# Fitting a minibinder to a P-loop hydrolase

How do you cover an oily patch of protein that has charges set into it? Nonpolar side chains gain from being buried, while charged groups pay for losing their water unless they find a polar partner. This site on a P-loop containing nucleoside triphosphate hydrolase protein from leotiomyceta poses that problem, mixing leucines, phenylalanines and prolines with aspartate, glutamate and lysine.

Target sequence: MSAPEDVRQAKPSMPLIVFSGYPGVGKYSVAIALRDRIPDSRFFDNHLLIDPVAALLEREDEGYQDFRRALRVPVLEELAKNNCLRQRTIITTHYQQVKRKGRPVDSHEFMRSAVKGDRPFVSIILDCEEEENIRRLVSRPKSAKTKLTDPEVLLDLRNKHVLYSFDADEEVVPKIAGELRLNVEHISAEEAADKIMEFLNGKSIPLSPEKKEEAIRQSSL

The binder has 64 residues and meets the site with three helices.

Starting sequence: VDDDDFDYDDDDAAAIAARAARRLLDFYRSDDPKAREIYGRYENGPDFAFLLSILRRAVEDADQ

Predicted structure:
């Protein structure tokens, strides 16, 4: 049985939070720490989509890039249209934050999904100095995931690319709830997650519908 | 040909989503050793269960 009266009262959607930063800066660790602070939130690791494509196709095979792109469609559609998912804070990372030659396609795809789903879109840029980035890269726990481990490749990447900033794009700024650039040089993933929570709370971005419903009931006459 | 500005129709997007989701779910259900390796890599994480729920939903929505 449908609940038509609930349809007329639009519930606010929880945010989509996207982490960016160079490889090895700590995006995964901070994202997990943030997820642990937000009840019922979900973390979406882009490697969950990359690894199976790499298992089915070689990078040189025709259709490799098309299949990677196609796998994002079900995720983006569900984030936008599924009422239950819109009540959950969604946290994701994207490995490539490149602006030098083209559009940040992955970042804009998620922003467009957030707008379609009435989700506040939040961008978090993690940064540190080059030397610390190298130190973190080489000290990462070994993982079965495909990850960059060569410091020379990281240095080349940092020299040839810049991180995209939503705040730097005046057409985009009105479409997002906010962007935080956070230097993580001297803080732990837990400390970074605390600072991000302060940022989210300072923007009054709802993170859990359970706290919102409780506040509404307490304030009603 | 590779112009990323080309927009999908909404109907096309749903069909593409269902087809892609089925292909990935079939991969994880298969006896392919690569599928078992990747599944074992992620199976104990909440992120993997979340992805699988999304893929199943996309297929269910297309099947009505």
């Amino acid at each position: 049985m449908s609940a038509p009266e609930d349809v007329r009262q639009a519930k606010p959607s929880m945010p989509l939070i996207v982490f960016s930063g160079y490889p090895g800066v700590g995006k995964y660790s901070v994202a997990i720490a943030l997820r642990d602070r937000i009840p019922d939130s979900r973390f979406f690791d882009n490697h969950l989509l990359i690894d199976p494509v790499a298992a089915l196709l070689e990078r040189e095979d025709e259709g490799y890039q098309d299949f990677r792109r196609a796998l994002r469609v079900p995720v983006l559609e569900e984030l936008a249209k599924n009422n239950c998912l819109r009540q959950r804070t969604i946290i994701t990372t994207h490995y490539q934050q490149v602006k030098r030659k083209g559009r940040p396609v992955d970042s804009h795809e998620f922003m467009r999904s957030a707008v379609k789903g009435d989700r506040p879109f939040v961008s978090i840029i993690l940064d540190c100095e080059e030397e610390e980035n190298i130190r973190r890269l080489v000290s990462r726990p070994k993982s079965a995931k495909t990850k960059l481990t060569d410091p020379e490749v990281l240095l080349d990447l940092r020299n040839k690319h810049v991180l995209y900033s939503f705040d730097a794009d005046e057409e985009v700024v009105p479409k997002i709830a906010g962007e935080l650039r956070l230097n993580v040089e001297h803080i732990s993933a837990e400390e970074a997650a605390d600072k991000i929570m302060e940022f989210l709370n300072g923007k009054s971005i709802p993170l859990s519908p359970e706290k919102k419903e409780e506040a509404i009931r307490q304030s009603s006459l | 040909v590779d112009d990323d500005d080309f927009d999908y129709d909404d109907d096309d997007a749903a069909a593409i989503a269902a087809r892609a989701a089925r292909r990935l779910l079939d991969f994880y259900r298969s006896d392919d050793p690569k599928a078992r390796e990747i599944y074992g890599r992620y199976e104990n994480g909440p992120d993997f269960a979340f992805l699988l729920s999304i893929l199943r939903r996309a297929v269910e929505d297309a099947d009505q």

All the structures and binding effects described here are computed predictions, with no laboratory measurement behind them. Each variant is made from the best design so far, called the reference, and compared with it. Changes always refer to binder residues.

## Helices 2 and 3 and the acidic side chains

Q: Is the pair Y42V and F50D favourable or unfavourable for binding?

A: Unfavourable, by prediction. In the reference, binder Tyr42 on helix 2 lies against target Leu48, Asp51 and Lys145 and hydrogen-bonds to Asp51. Binder Phe50 on helix 3 meets target Arg42, Phe44 and Leu85. The variant cannot be placed reliably, so its contacts are unknown. Losing two rings and putting a charge near oily residues could each hurt, but the pair does not separate these effects.

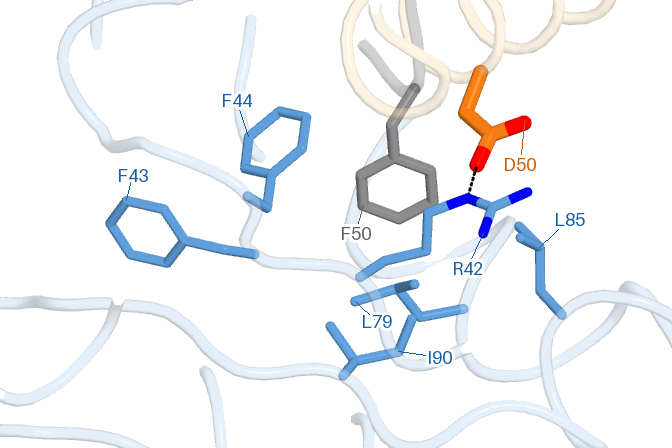
F50D near target Arg42, Phe44 and Leu85, with the old side chain gray, the new one orange and target residues blue. These views use one predicted model apiece and draw its polar contacts as dashes; the text follows the consensus of the predictions, so the two can differ.

Q: Is Y42L enhancing, neutral or detrimental for affinity?

A: Detrimental, as modelled, and again no trustworthy bound arrangement emerges. Leucine is hydrophobic, but it has neither tyrosine's flat ring nor the hydroxyl that can bond to target Asp51. Being oily is apparently not enough at this position.

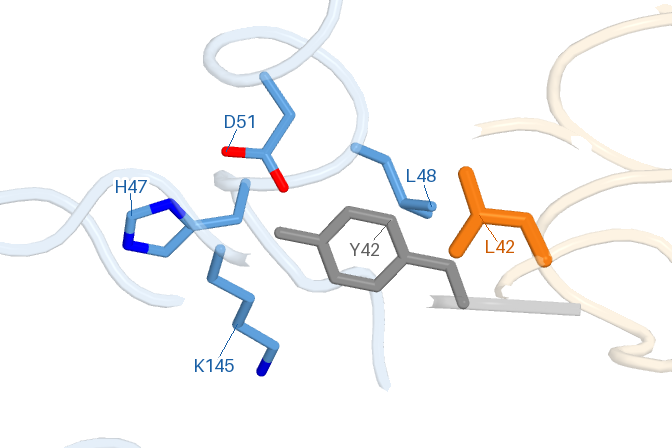
Y42L with target His47, Leu48, Asp51 and Lys145.

Q: What is the predicted binding consequence of I54N?

A: Decline. Binder Ile54 on helix 3 rests against target Val75 and Glu78, whereas the asparagine variant has no dependable placement. One plausible reason is that its amide would give up water in a partly nonpolar spot without gaining good hydrogen bonds.

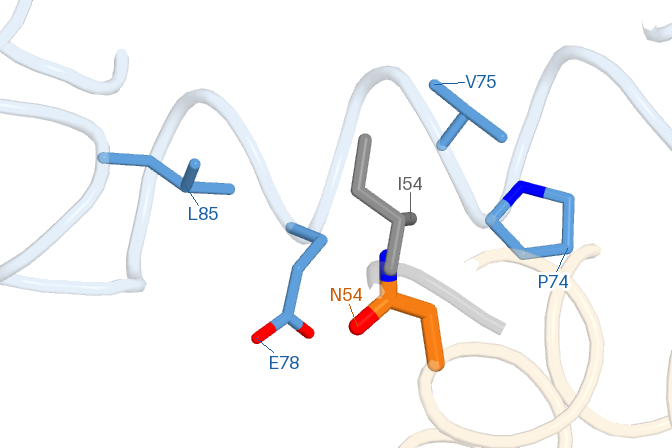
I54N with target Pro74, Val75, Glu78 and Leu85.

## Around the edges of the site

Q: Does A17M favour or disfavour binding?

A: It is predicted to disfavour it. Binder Ala17 on helix 1 sets its methyl group against target Val73 and Pro74. With methionine, the binder's position becomes uncertain, perhaps because the helices approach too closely to admit a long side chain.

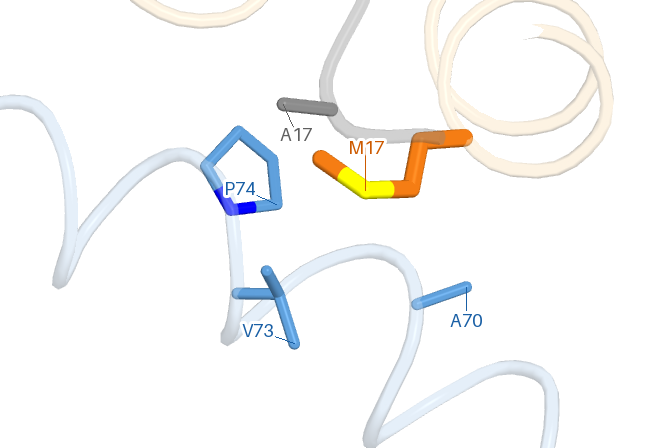
A17M with target Ala70, Val73 and Pro74.

Q: Does K34V enhance affinity, leave it alone or reduce it?

A: It reduces the computed affinity. Binder Lys34 on helix 2 touches target Ala55 and hydrogen-bonds to its backbone. Valine's short, nonpolar side chain cannot make that bond and is less comfortable in a helix. Either could matter, but there is no reliable complex to inspect.

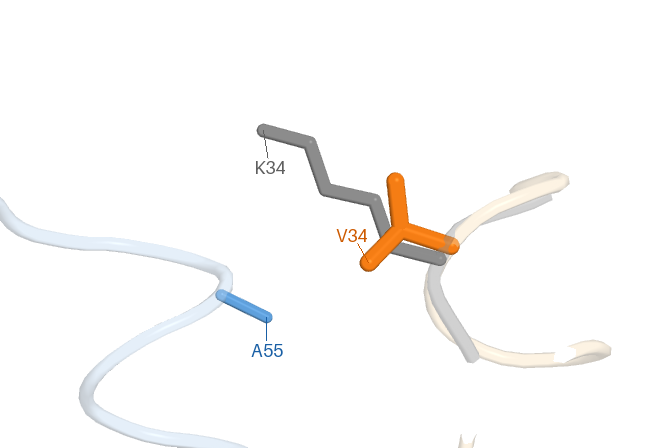
K34V beside target Ala55.

Q: Which word sums up the expected effect of F48L on binding?

A: None. Binder Phe48 on helix 3 only grazes target Leu48, and its leucine replacement does the same. The ring seems to add little here. The starting design remains the reference.

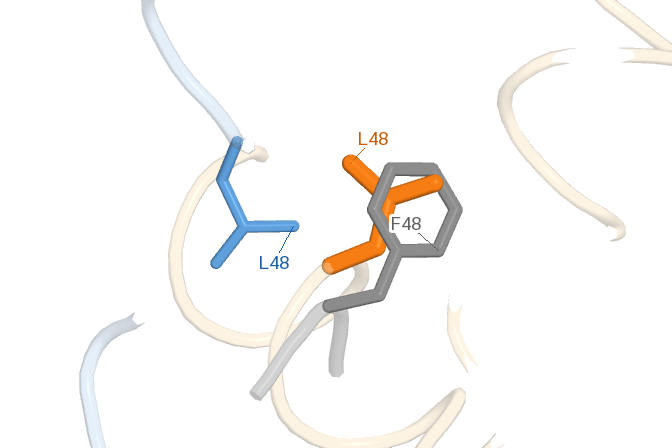
F48L beside target Leu48.

## Helix 2 and the target's lysine loop

Q: Are K34L and Y42F together favourable or unfavourable?

A: Unfavourable for predicted binding, with no clear docking arrangement. The binder loses the side-chain groups that hydrogen-bond to the backbone of target Ala55 and to target Asp51. Keeping a ring at position 42 does not protect this pair, though the accompanying change leaves the value of the tyrosine hydroxyl unsettled.

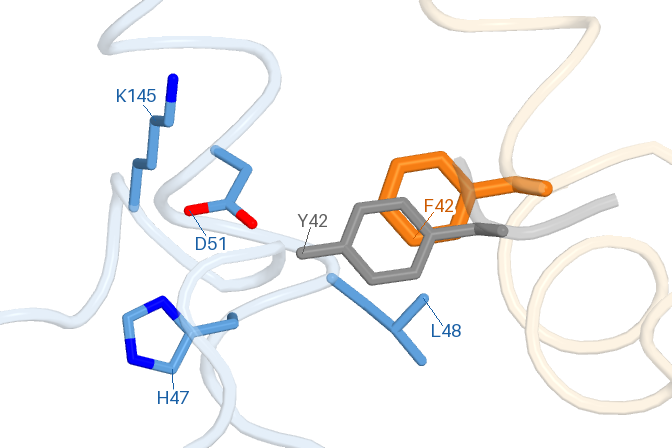
Y42F with target His47, Leu48, Asp51 and Lys145.

Q: How does R41F classify: enhancing, neutral or detrimental?

A: Enhancing for predicted affinity, and it becomes the reference. Binder Arg41 on helix 2 forms a salt bridge with target Asp51 and leans on the target loop at Ala144 and Lys145. Phenylalanine gives up the bridge and keeps the loop contacts. A neutral ring may suit alanine's methyl and lysine's hydrocarbon stem better, while also removing a positive charge from beside that lysine.

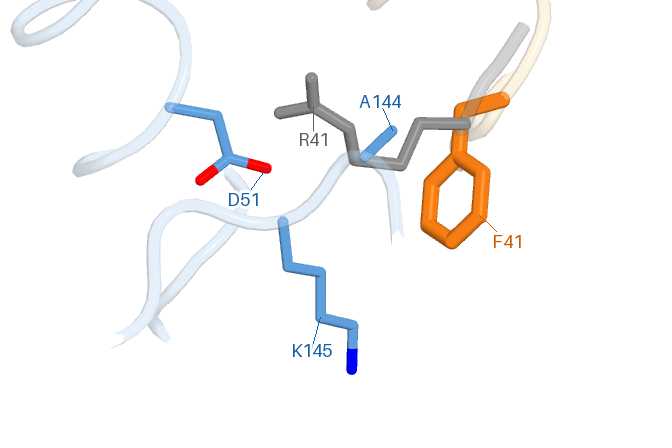
R41F with target Asp51, Ala144 and Lys145.

## The nonpolar centre and the neighbouring strand

Q: Is I54A favourable or unfavourable for binding?

A: Favourable, as computed, and it joins R41F in the reference. Binder Ile54 touches target Pro74, Val75 and Glu78, while alanine reaches only Glu78. Nearby, binder Pro46 gains contact with target Arg42, and binder Asp47 meets target Phe44 and hydrogen-bonds to the backbone of target Asp45. Binder Phe50 and Leu51 lose target Arg42 and Phe44, respectively.

A small, helix-friendly residue may let helix 3 settle differently. That suggests asparagine's earlier trouble comes from polarity or poor helix preference more than from lost bulk.

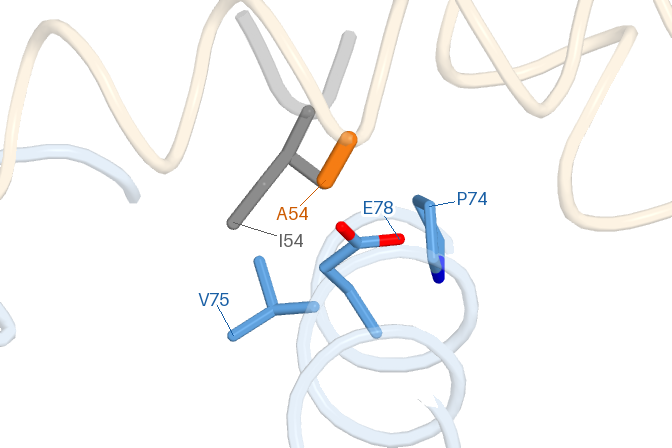
I54A with target Pro74, Val75 and Glu78.

Q: What does L24V bring to modelled binding?

A: Improvement, so it is carried forward. Binder Leu24 on helix 1 contacts target Pro52 and Leu71, and valine keeps both while adding Phe67. Binder Leu55 and Ala58 now reach target Leu71 and Pro74, respectively. The binder also loses Asp7's salt bridge to target Arg112, Ile16's contact with target Ala70 and Leu51's with target Leu49. The shorter side chain plausibly allows a snugger central fit that outweighs those losses.

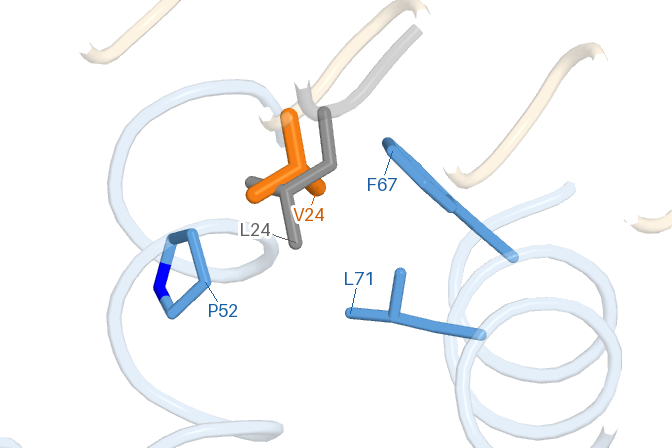
L24V with target Pro52, Phe67 and Leu71.

Q: Is combining Y8L with D47G enhancing, neutral or detrimental?

A: Enhancing, the prediction says, and both loop changes enter the reference. Binder position 8 has no persistent target contact before or after. Binder Asp47 touches target Phe44 and Leu48 and bonds to the backbone of target Asp45, whereas glycine merely brushes target Phe43, Phe44 and Leu48. Binder Phe41 also gains target Ser143. Glycine might ease the turn or avoid burying a charge, but neither change can be credited alone.

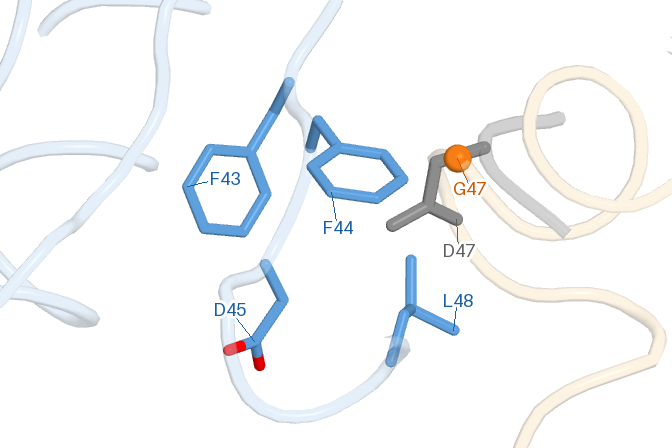
D47G with target Phe43, Phe44, Asp45 and Leu48.

## The flanking rings and the length of helix 1

Q: Do F27L and F50L together favour or disfavour binding?

A: They disfavour it in the prediction. Binder Phe27 on helix 1 covers target Pro52, Ala55 and Leu56, and leucine misses Ala55. Binder Phe50 by now spans target Phe44, Val75, Glu78, Leu79 and Leu85, of which leucine retains only Phe44 and Leu85. Both positions stay hydrophobic, so reduced coverage is the likely cost.

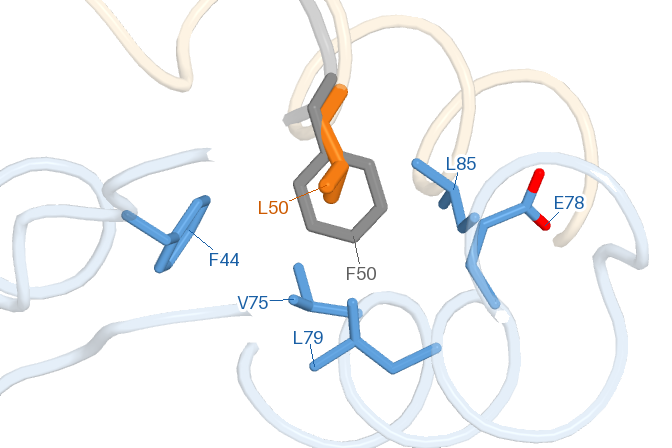
F50L with target Phe44, Val75, Glu78, Leu79 and Leu85.

Q: What verdict describes the computed binding effect of F27L alone?

A: Decline. Leucine again keeps target Pro52 and Leu56 but loses Ala55, suggesting that this patch needs the breadth of a ring. Since F27L is unfavourable by itself, the separate cost of F50L remains unknown.

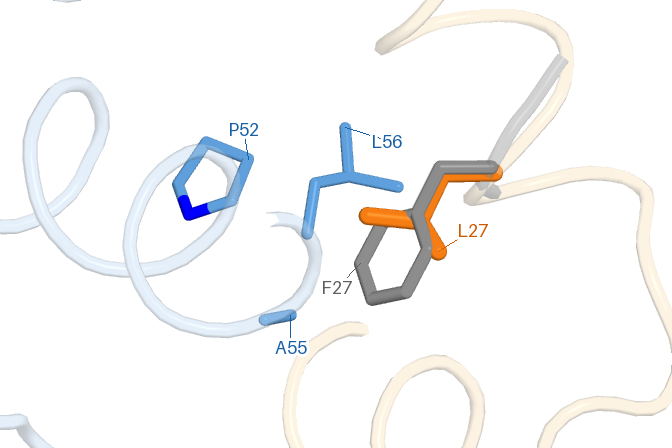
F27L with target Pro52, Ala55 and Leu56.

Q: Is I16L enhancing, neutral or detrimental for affinity?

A: Neutral, as modelled, and the reference keeps isoleucine. Either isomer at this helix 1 position only skims target Ala70, so moving the side chain's branch point probably alters little at the interface.

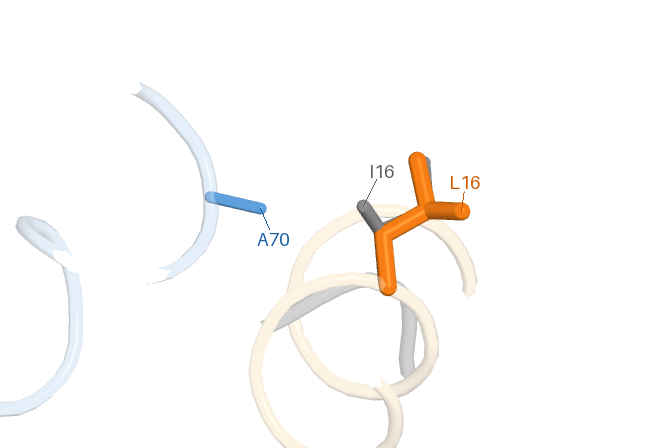
I16L beside target Ala70.

Q: Briefly, what do R23N and F27N together mean for binding?

A: A large predicted decline. In the reference, binder Arg23 on helix 1 lies against target Phe67, and binder Phe27 covers target Pro52, Ala55 and Leu56. The variant yields no credible bound position. Short polar amides are presumably poor substitutes for a long stem and a ring on this oily surface, although their shares of the damage cannot be separated.

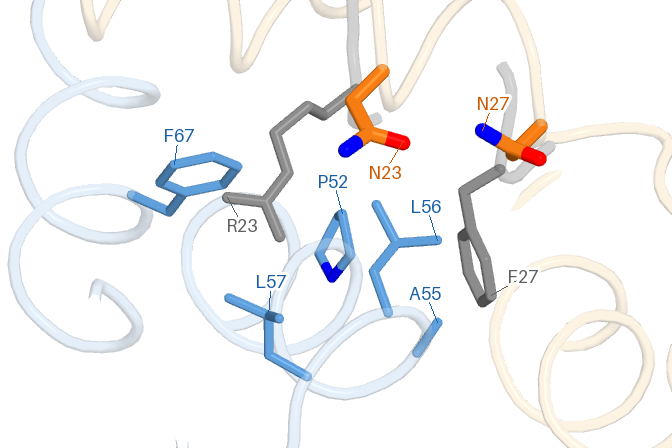
R23N and F27N with target Pro52, Ala55, Leu56, Leu57 and Phe67.

Q: Is D12E favourable or unfavourable for binding?

A: Neither; it looks neutral in the prediction, and the reference stands. Binder Asp12 on helix 1 makes no lasting contact with the target. Nor does glutamate, which carries the same charge on a slightly longer arm.

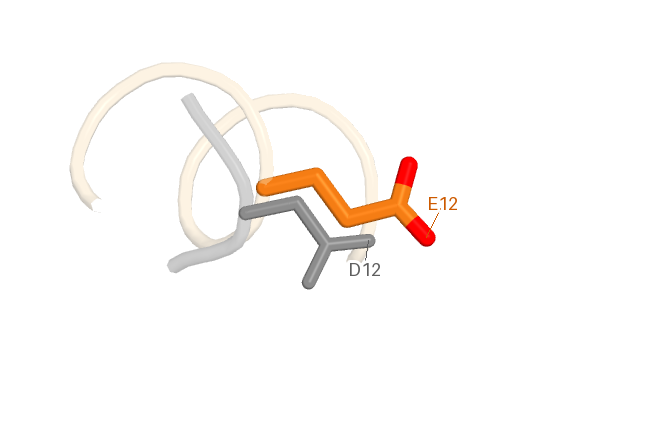
D12E, with no target residue near enough to be drawn.

## What this target wants from a binder

The best design overall carries Y8L, L24V, R41F, D47G and I54A. It is predicted to bind far better than the start, with a confidently modelled interface.

Final sequence: VDDDDFDLDDDDAAAIAARAARRVLDFYRSDDPKAREIYGFYENGPGFAFLLSALRRAVEDADQ

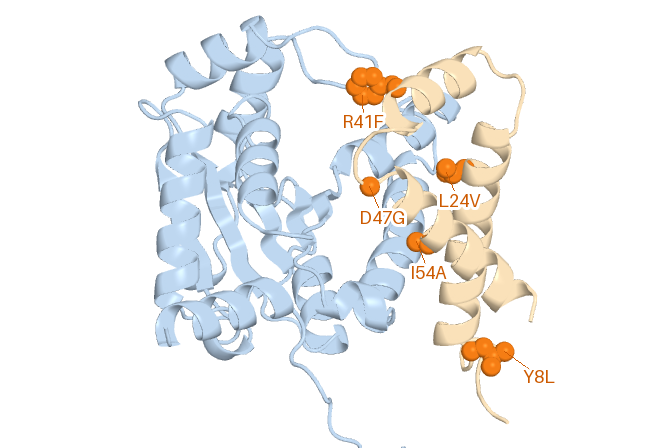
The whole final complex, with the target pale blue, the binder pale orange and side chains that differ from the start as orange spheres.

The predictions favour compact nonpolar residues in the centre and broad rings around them. On binder helix 1, that means small Ala17 against target Val73 and Pro74, Val24 among target Pro52, Phe67 and Leu71, and Phe27 across target Pro52, Ala55 and Leu56.

On helix 2, they favour Phe41 against the target loop from Ser143 to Lys145, and Tyr42, which offers both a ring and a hydrogen bond to target Asp51. On helix 3, binder Phe50 covers the patch around target Phe44 and Leu85, small Ala54 sits by target Val75, and binder Arg57 forms a salt bridge with target Glu78. Glycine at binder position 47 is supported only in combination with Y8L.

The modelled results argue against a long side chain at binder position 17, valine in place of Lys34, leucine in place of the rings at 27 and 42, and short polar residues facing oily patches. They also caution against preserving every salt bridge, since giving one up can accompany better predicted binding.